Biochemist: Which surface does this minibinder cover on its target, the DUF551 domain-containing protein from Barnesiella sp. WM24?

Target sequence: MLTIAPNPQQPTQMGNEWIKVSECLPPMGARVLMCIKEPKMARQSIIIGKRIPHDTTDPNNPRWHWSQVVRDTDVTHWQRLPQLPNDNG

Starting binder: DEYQILMVMKNVFKEKGIPAYLIMTRKGGDVTINFYIKHKGKTKDLSDAATKILKEFKKVDQENDKEIVKFKDKLFDELEKIADEFLQ

In silico complex, binder last:
Amino acid sequence: MLTIAPNPQQPTQMGNEWIKVSECLPPMGARVLMCIKEPKMARQSIIIGKRIPHDTTDPNNPRWHWSQVVRDTDVTHWQRLPQLPNDNG
Amino acid sequence: DEYQILMVMKNVFKEKGIPAYLIMTRKGGDVTINFYIKHKGKTKDLSDAATKILKEFKKVDQENDKEIVKFKDKLFDELEKIADEFLQ
Repeated sequence: MLTIAPNPQQPTQMGNEWIKVSECLPPMGARVLMCIKEPKMARQSIIIGKRIPHDTTDPNNPRWHWSQVVRDTDVTHWQRLPQLPNDNG
Repeated sequence: DEYQILMVMKNVFKEKGIPAYLIMTRKGGDVTINFYIKHKGKTKDLSDAATKILKEFKKVDQENDKEIVKFKDKLFDELEKIADEFLQ
């Protein structure tokens, strides 16, 4: 296995990594894989979605939602979408 | 998708301590939904409400972020209202 230290100035293609939403959120509007784990369920789900703005004047309301109809708090991780396949065969 | 919406509904009730029961049957493109909630010997049939929610979801333009947010806010507000009234 080739071991190359990640260079923070260059994008890496060595592997996709799930990012905790508690550590870092994706850019607003970027389509990503969303990992959903509901409390008390053994199984996780993966769906495509994005953060979308919530235009509200109420300071108690969140300023954005996940675009999928799920509870926002059940989204635990996100990941960049994989490259689309380029397979002619 | 339809199953995801129904599971979200079930989980809203579950988080409030209200057991919910869902049966989804598909025959030739038609979908029949049976959805019930129970608490302390009371039962409420939400099958028609669930069917209506899915029909409204089908009208949402999935390319329109504002429509998605509006549907999401309405859905969770309605489910919370149903749960709160049922627990009284």

Structural biologist: Mainly the target's loop from S67 to R71, with hydrophobic V69 and V70 in the middle. Binder helix 3 also covers target I52, H54 and H65, while helix 1 reaches the loop from E38 to M41. These structures are models, and every effect on binding is computed, not measured.

Biochemist: What happens with I to N at position 68?

Structural biologist: Binder I68, in helix 3, rests against target I52 and S67. The edit is predicted to destabilize the complex. No reliable placement emerges, but a polar amide probably makes a poor partner for the target's isoleucine.

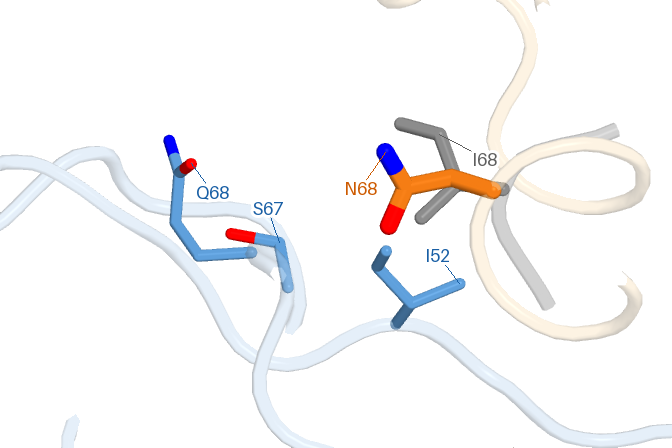
I to N at position 68 near target I52, S67 and Q68, with the old side chain gray, the new one orange and target residues blue. Each close-up shows one of several predicted models, with close polar atoms joined by dashes; the description keeps to bonds found in a majority of the models.

Biochemist: And F to Y at position 76 with E to D at position 80?

Structural biologist: In helix 3, F76 lies against target V70 and R71, while E80 has no lasting contact. This pair is predicted to destabilize the complex, and its geometry is uncertain. Burying tyrosine's hydroxyl might be costly, though either edit could be responsible.

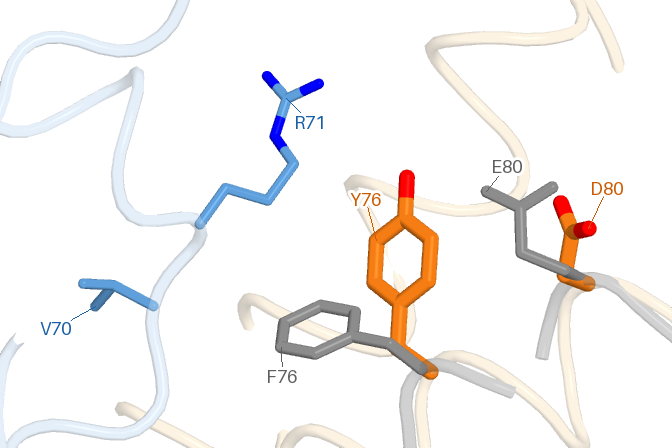
F to Y at position 76 and E to D at position 80, overlaid on the starting pose beside target V70 and R71.

Biochemist: What about K to R at position 72 and L to I at position 75?

Structural biologist: Binder K72 touches target H65, hydrogen-bonds to the backbone of W66, Q68 and V70, and forms a salt bridge with D72. Its helix 3 neighbor L75 grazes target V69. The prediction is a destabilized complex, with no dependable pose. Arginine's broad tip may not fit where lysine's does, but the edits aren't separated.

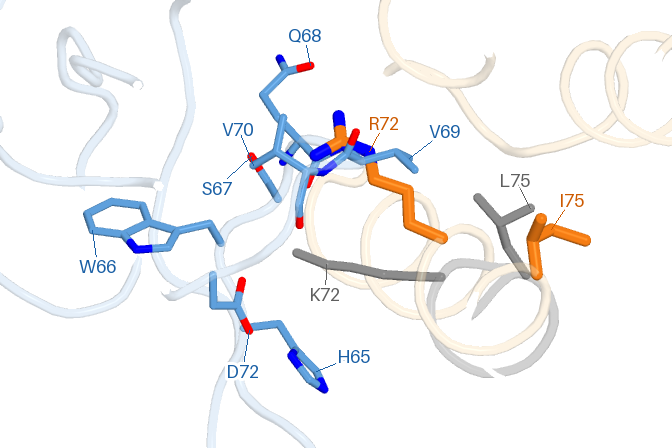
K to R at position 72 and L to I at position 75, overlaid on the starting pose near target H65 through V70 and D72.

Biochemist: How about I to F at position 68 with E to D at position 80?

Structural biologist: These replace the isoleucine against target I52 and S67 and the unengaged glutamate. Together they are predicted to stabilize the complex greatly, making this mutant the current lead. Binder F68 keeps those partners and adds target Q68 and V69, while binder D80 forms a salt bridge with target R71. Binder V8 and F71 lose their loop contacts. Broader packing and the charge pair may both help.

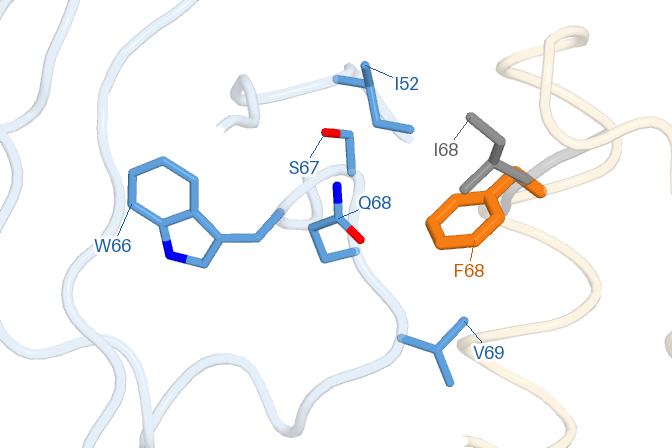
I to F at position 68, with target I52 and W66 through V69.

Biochemist: From there, F to H at position 68 and D to F at position 80?

Structural biologist: F68 spans target I52 and the central loop, and D80 pairs with target R71. Replacing both is predicted to destabilize the complex severely. The new contacts are uncertain, but a more polar ring and a lost charge are plausible causes.

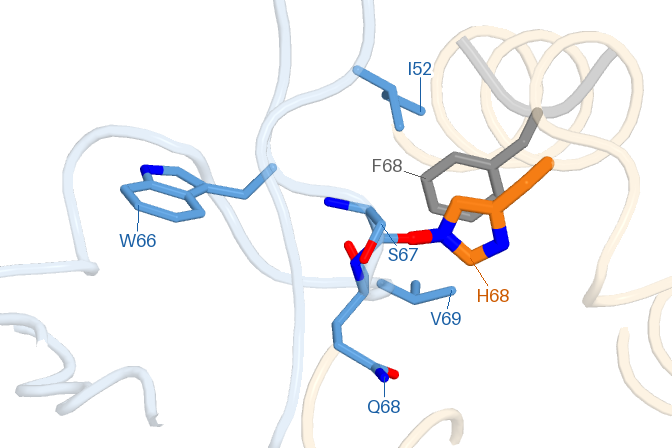
F to H at position 68, with target I52 and W66 through V69.

Biochemist: What does N to S at position 11 do?

Structural biologist: In the current lead, N11 of helix 1 only brushes target E38. Serine is predicted to stabilize the complex and is carried forward. It nestles against target E38 and M41, while binder K14 gains contact with M41 and a hydrogen bond to target K40's backbone. A smaller side chain may let the helix settle closer.

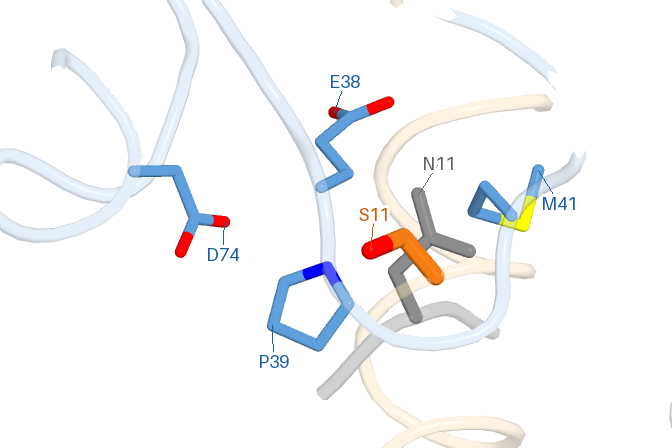
N to S at position 11, with target E38, P39, M41 and D74.

Biochemist: And D to W at position 65 with K to T at position 72?

Structural biologist: D65, in helix 3, pairs with target K50 and touches I52; binder K72 holds the central loop's backbone and target D72. This mutant is predicted to destabilize the complex greatly. The binder sits differently, and neither new residue makes a steady contact. Threonine is probably too short for lysine's role, though tryptophan may also interfere.

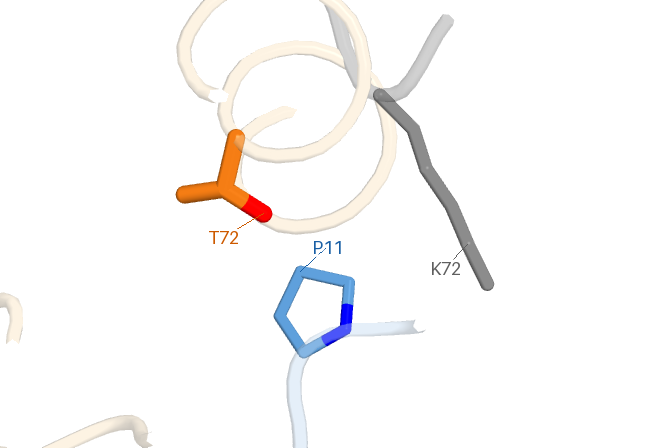
K to T at position 72 near target P11, with the current lead overlaid on the mutant's pose.

Biochemist: What about S to K at position 11?

Structural biologist: Binder S11 sits against target E38 and M41. Lysine is predicted to destabilize the complex. It forms salt bridges with target E38 and D74, but binder K14 loses its backbone hydrogen bond and binder F57 leaves target V69. The added charge pairs apparently don't repay the cost of fitting a long side chain.

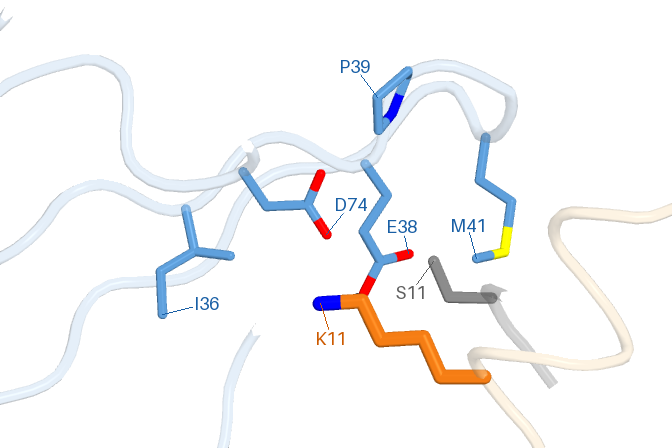
S to K at position 11, with target I36, E38, P39, M41 and D74.

Biochemist: And E to V at position 15 with K to H at position 72?

Structural biologist: E15, in helix 1, touches target P39 and pairs with R71, while binder K72 makes its hydrogen bonds and salt bridge. The edits are predicted to destabilize the complex sharply, leaving no trustworthy pose. Both remove a paired charge and shorten the side chain, so either could matter.

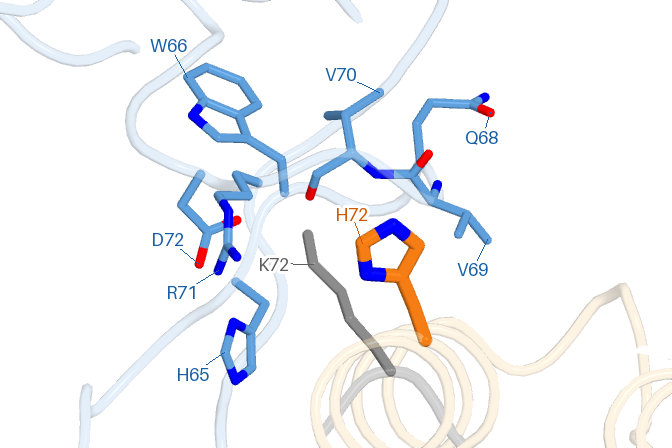
K to H at position 72, overlaid on the current lead's pose near target H65, W66 and Q68 through D72.

Biochemist: How do Q to E at position 4 and S to N at position 11 fare?

Structural biologist: Q4, in helix 1, skims target R43, and binder S11 meets target E38 and M41. The pair is predicted to destabilize the complex. Binder E4 finds no steady partner, while N11 hydrogen-bonds to target E38 but gives up M41. Undoing the serine edit may be explanation enough.

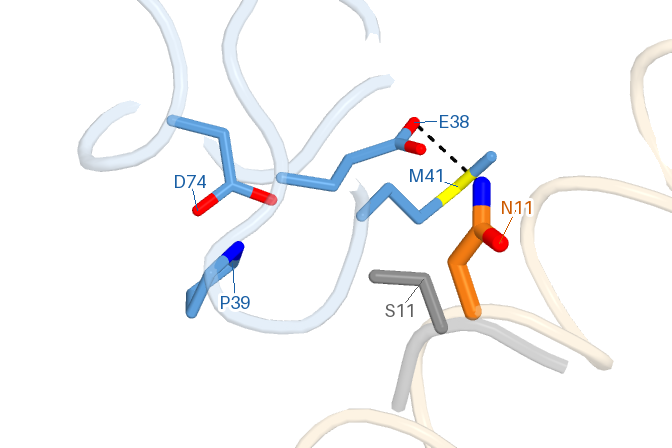
S to N at position 11, with target E38, P39, M41 and D74.

Biochemist: Suppose S to N at position 11 comes with F to Q at position 76?

Structural biologist: Besides the serine against target E38 and M41, that replaces the ring on target V70 and R71. It is predicted to destabilize the complex greatly. Binder N11 contacts target E38 and P39, other helix 1 contacts rearrange, and binder Q76 holds nothing consistently. The loss exceeds the earlier difference between asparagine and serine, suggesting that the ring matters.

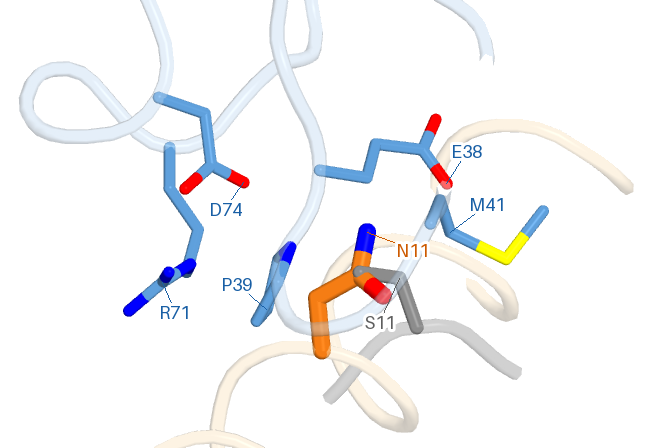
S to N at position 11, with target E38, P39, M41, R71 and D74.

Biochemist: What of V to I at position 69 with D to T at position 73?

Structural biologist: In helix 3, V69 touches target I52 and H65, and D73 hydrogen-bonds to target H54 and H65. This mutant is predicted to stabilize the complex and becomes the current lead. Binder I69 adds target H54, binder T73 only grazes H65, and binder D65 loses its salt bridge. Those contacts don't readily explain the gain.

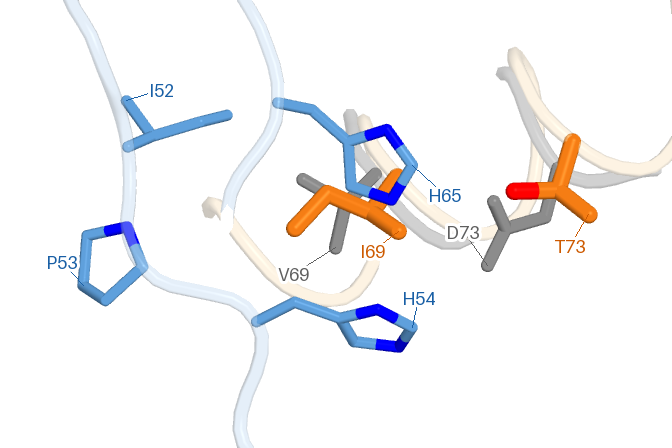
V to I at position 69 and D to T at position 73, with target I52, P53, H54 and H65.

Biochemist: And I to V at position 69 alone?

Structural biologist: Binder I69 lies against target I52, H54 and H65. The reversal is predicted to leave stability about unchanged, so isoleucine stays. Valine reaches the same partners, which suggests that the preceding gain owes more to threonine at position 73.

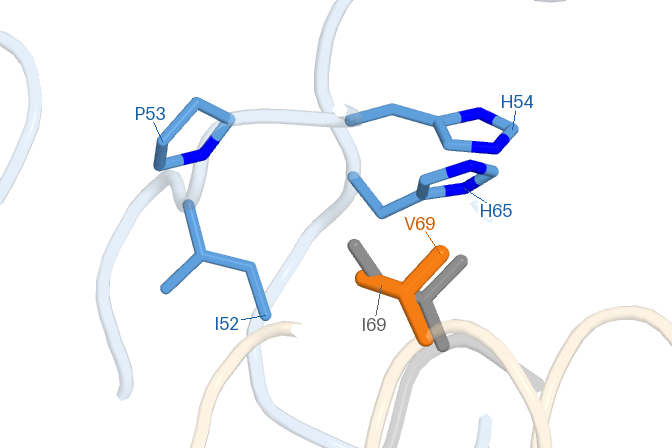
I to V at position 69, with target I52, P53, H54 and H65.

Biochemist: What happens with M to F at position 7?

Structural biologist: M7, in helix 1, makes only glancing contact with target M41. Phenylalanine is predicted to destabilize the complex severely. Without a reliable pose the cause is unclear, though a rigid ring may not fit where flexible methionine does.

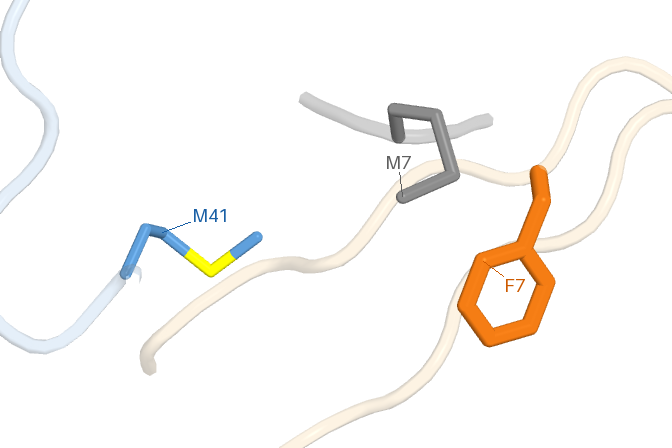
M to F at position 7, overlaid on the current lead's pose beside target M41.

Biochemist: And F to M at position 71?

Structural biologist: F71, in helix 3, just brushes target V69. Predicted stability stays about the same, and the current lead keeps phenylalanine. Methionine makes no lasting contact, so this position seems peripheral.

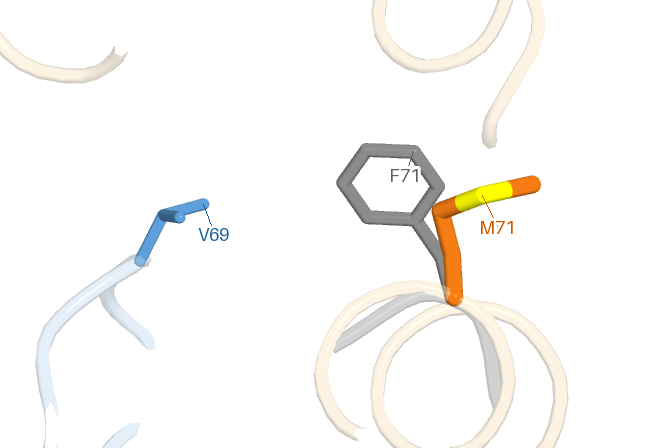
F to M at position 71, with target V69.

Biochemist: How about Q to N at position 4 with F to S at position 57?

Structural biologist: Binder Q4 now lightly touches target I47 and Q68 through V70, while F57, in helix 2, presses on target V69. These edits are predicted to destabilize the complex greatly. Neither replacement keeps a steady contact, the pose shifts, and binder K14 leaves target K40. Losing the ring may weaken both the interface and the binder's core, though its effect isn't isolated.

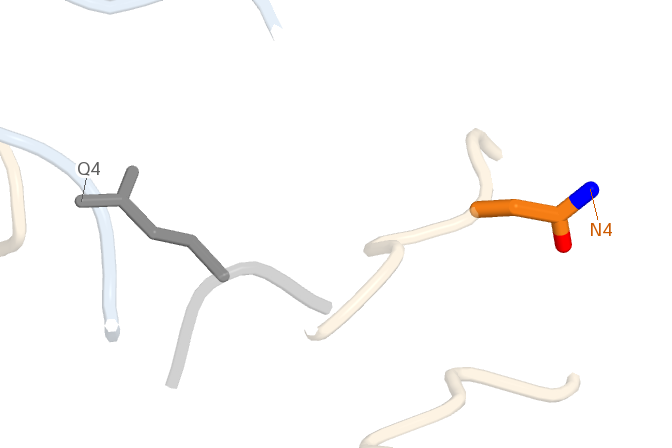
Q to N at position 4, with the current lead overlaid on the mutant's pose and no target residue near enough to draw.

Biochemist: And G to A at position 17 with D to M at position 80?

Structural biologist: G17, in a binder loop, grazes target K40, and binder D80 pairs with target R71. The mutant is predicted to destabilize the complex sharply, and its placement is uncertain. Methionine cannot form that salt bridge, and alanine may strain the loop; either could contribute.

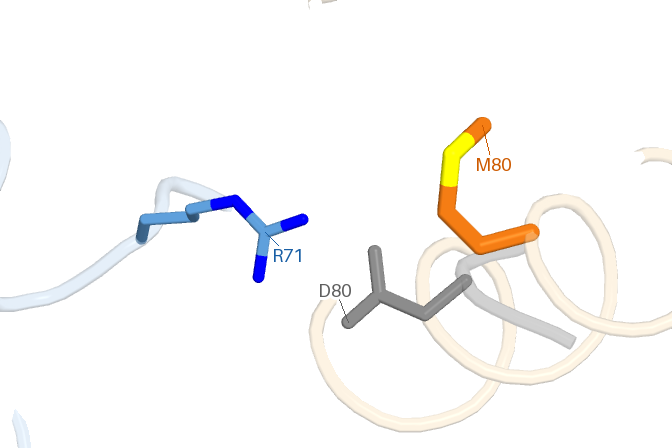
D to M at position 80, overlaid on the current lead's pose beside target R71.

Biochemist: Which design comes out best overall?

Structural biologist: The one carrying S11, F68, I69, T73 and D80, which together are predicted to stabilize the complex greatly relative to the start, with a confidently modeled interface.

Final binder: DEYQILMVMKSVFKEKGIPAYLIMTRKGGDVTINFYIKHKGKTKDLSDAATKILKEFKKVDQENDKEFIKFKTKLFDELDKIADEFLQ

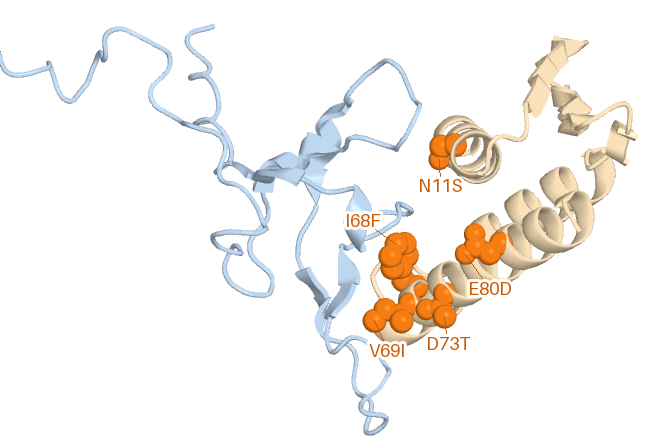
The whole final complex, with the target pale blue, the binder pale orange and side chains that differ from the start as orange spheres.

Biochemist: So what does this target want from a binder?

Structural biologist: The predictions favor hydrophobic cover for its central loop. Binder I5, F57, F68 and F76 surround target V69, with F68 extending to target I52 and F76 to target V70 and R71. Around that patch, they favor lysine at binder position 72 for the loop's backbone and target D72, and acidic residues at positions 15 and 80 for target R71. Much of this evidence comes from paired edits.

They also favor small serine at position 11 against target E38 and M41, either isoleucine or valine at 69, and probably threonine at 73. They argue against polar replacements for the contacting rings, longer side chains at 11, phenylalanine at 7, and giving up lysine at 72.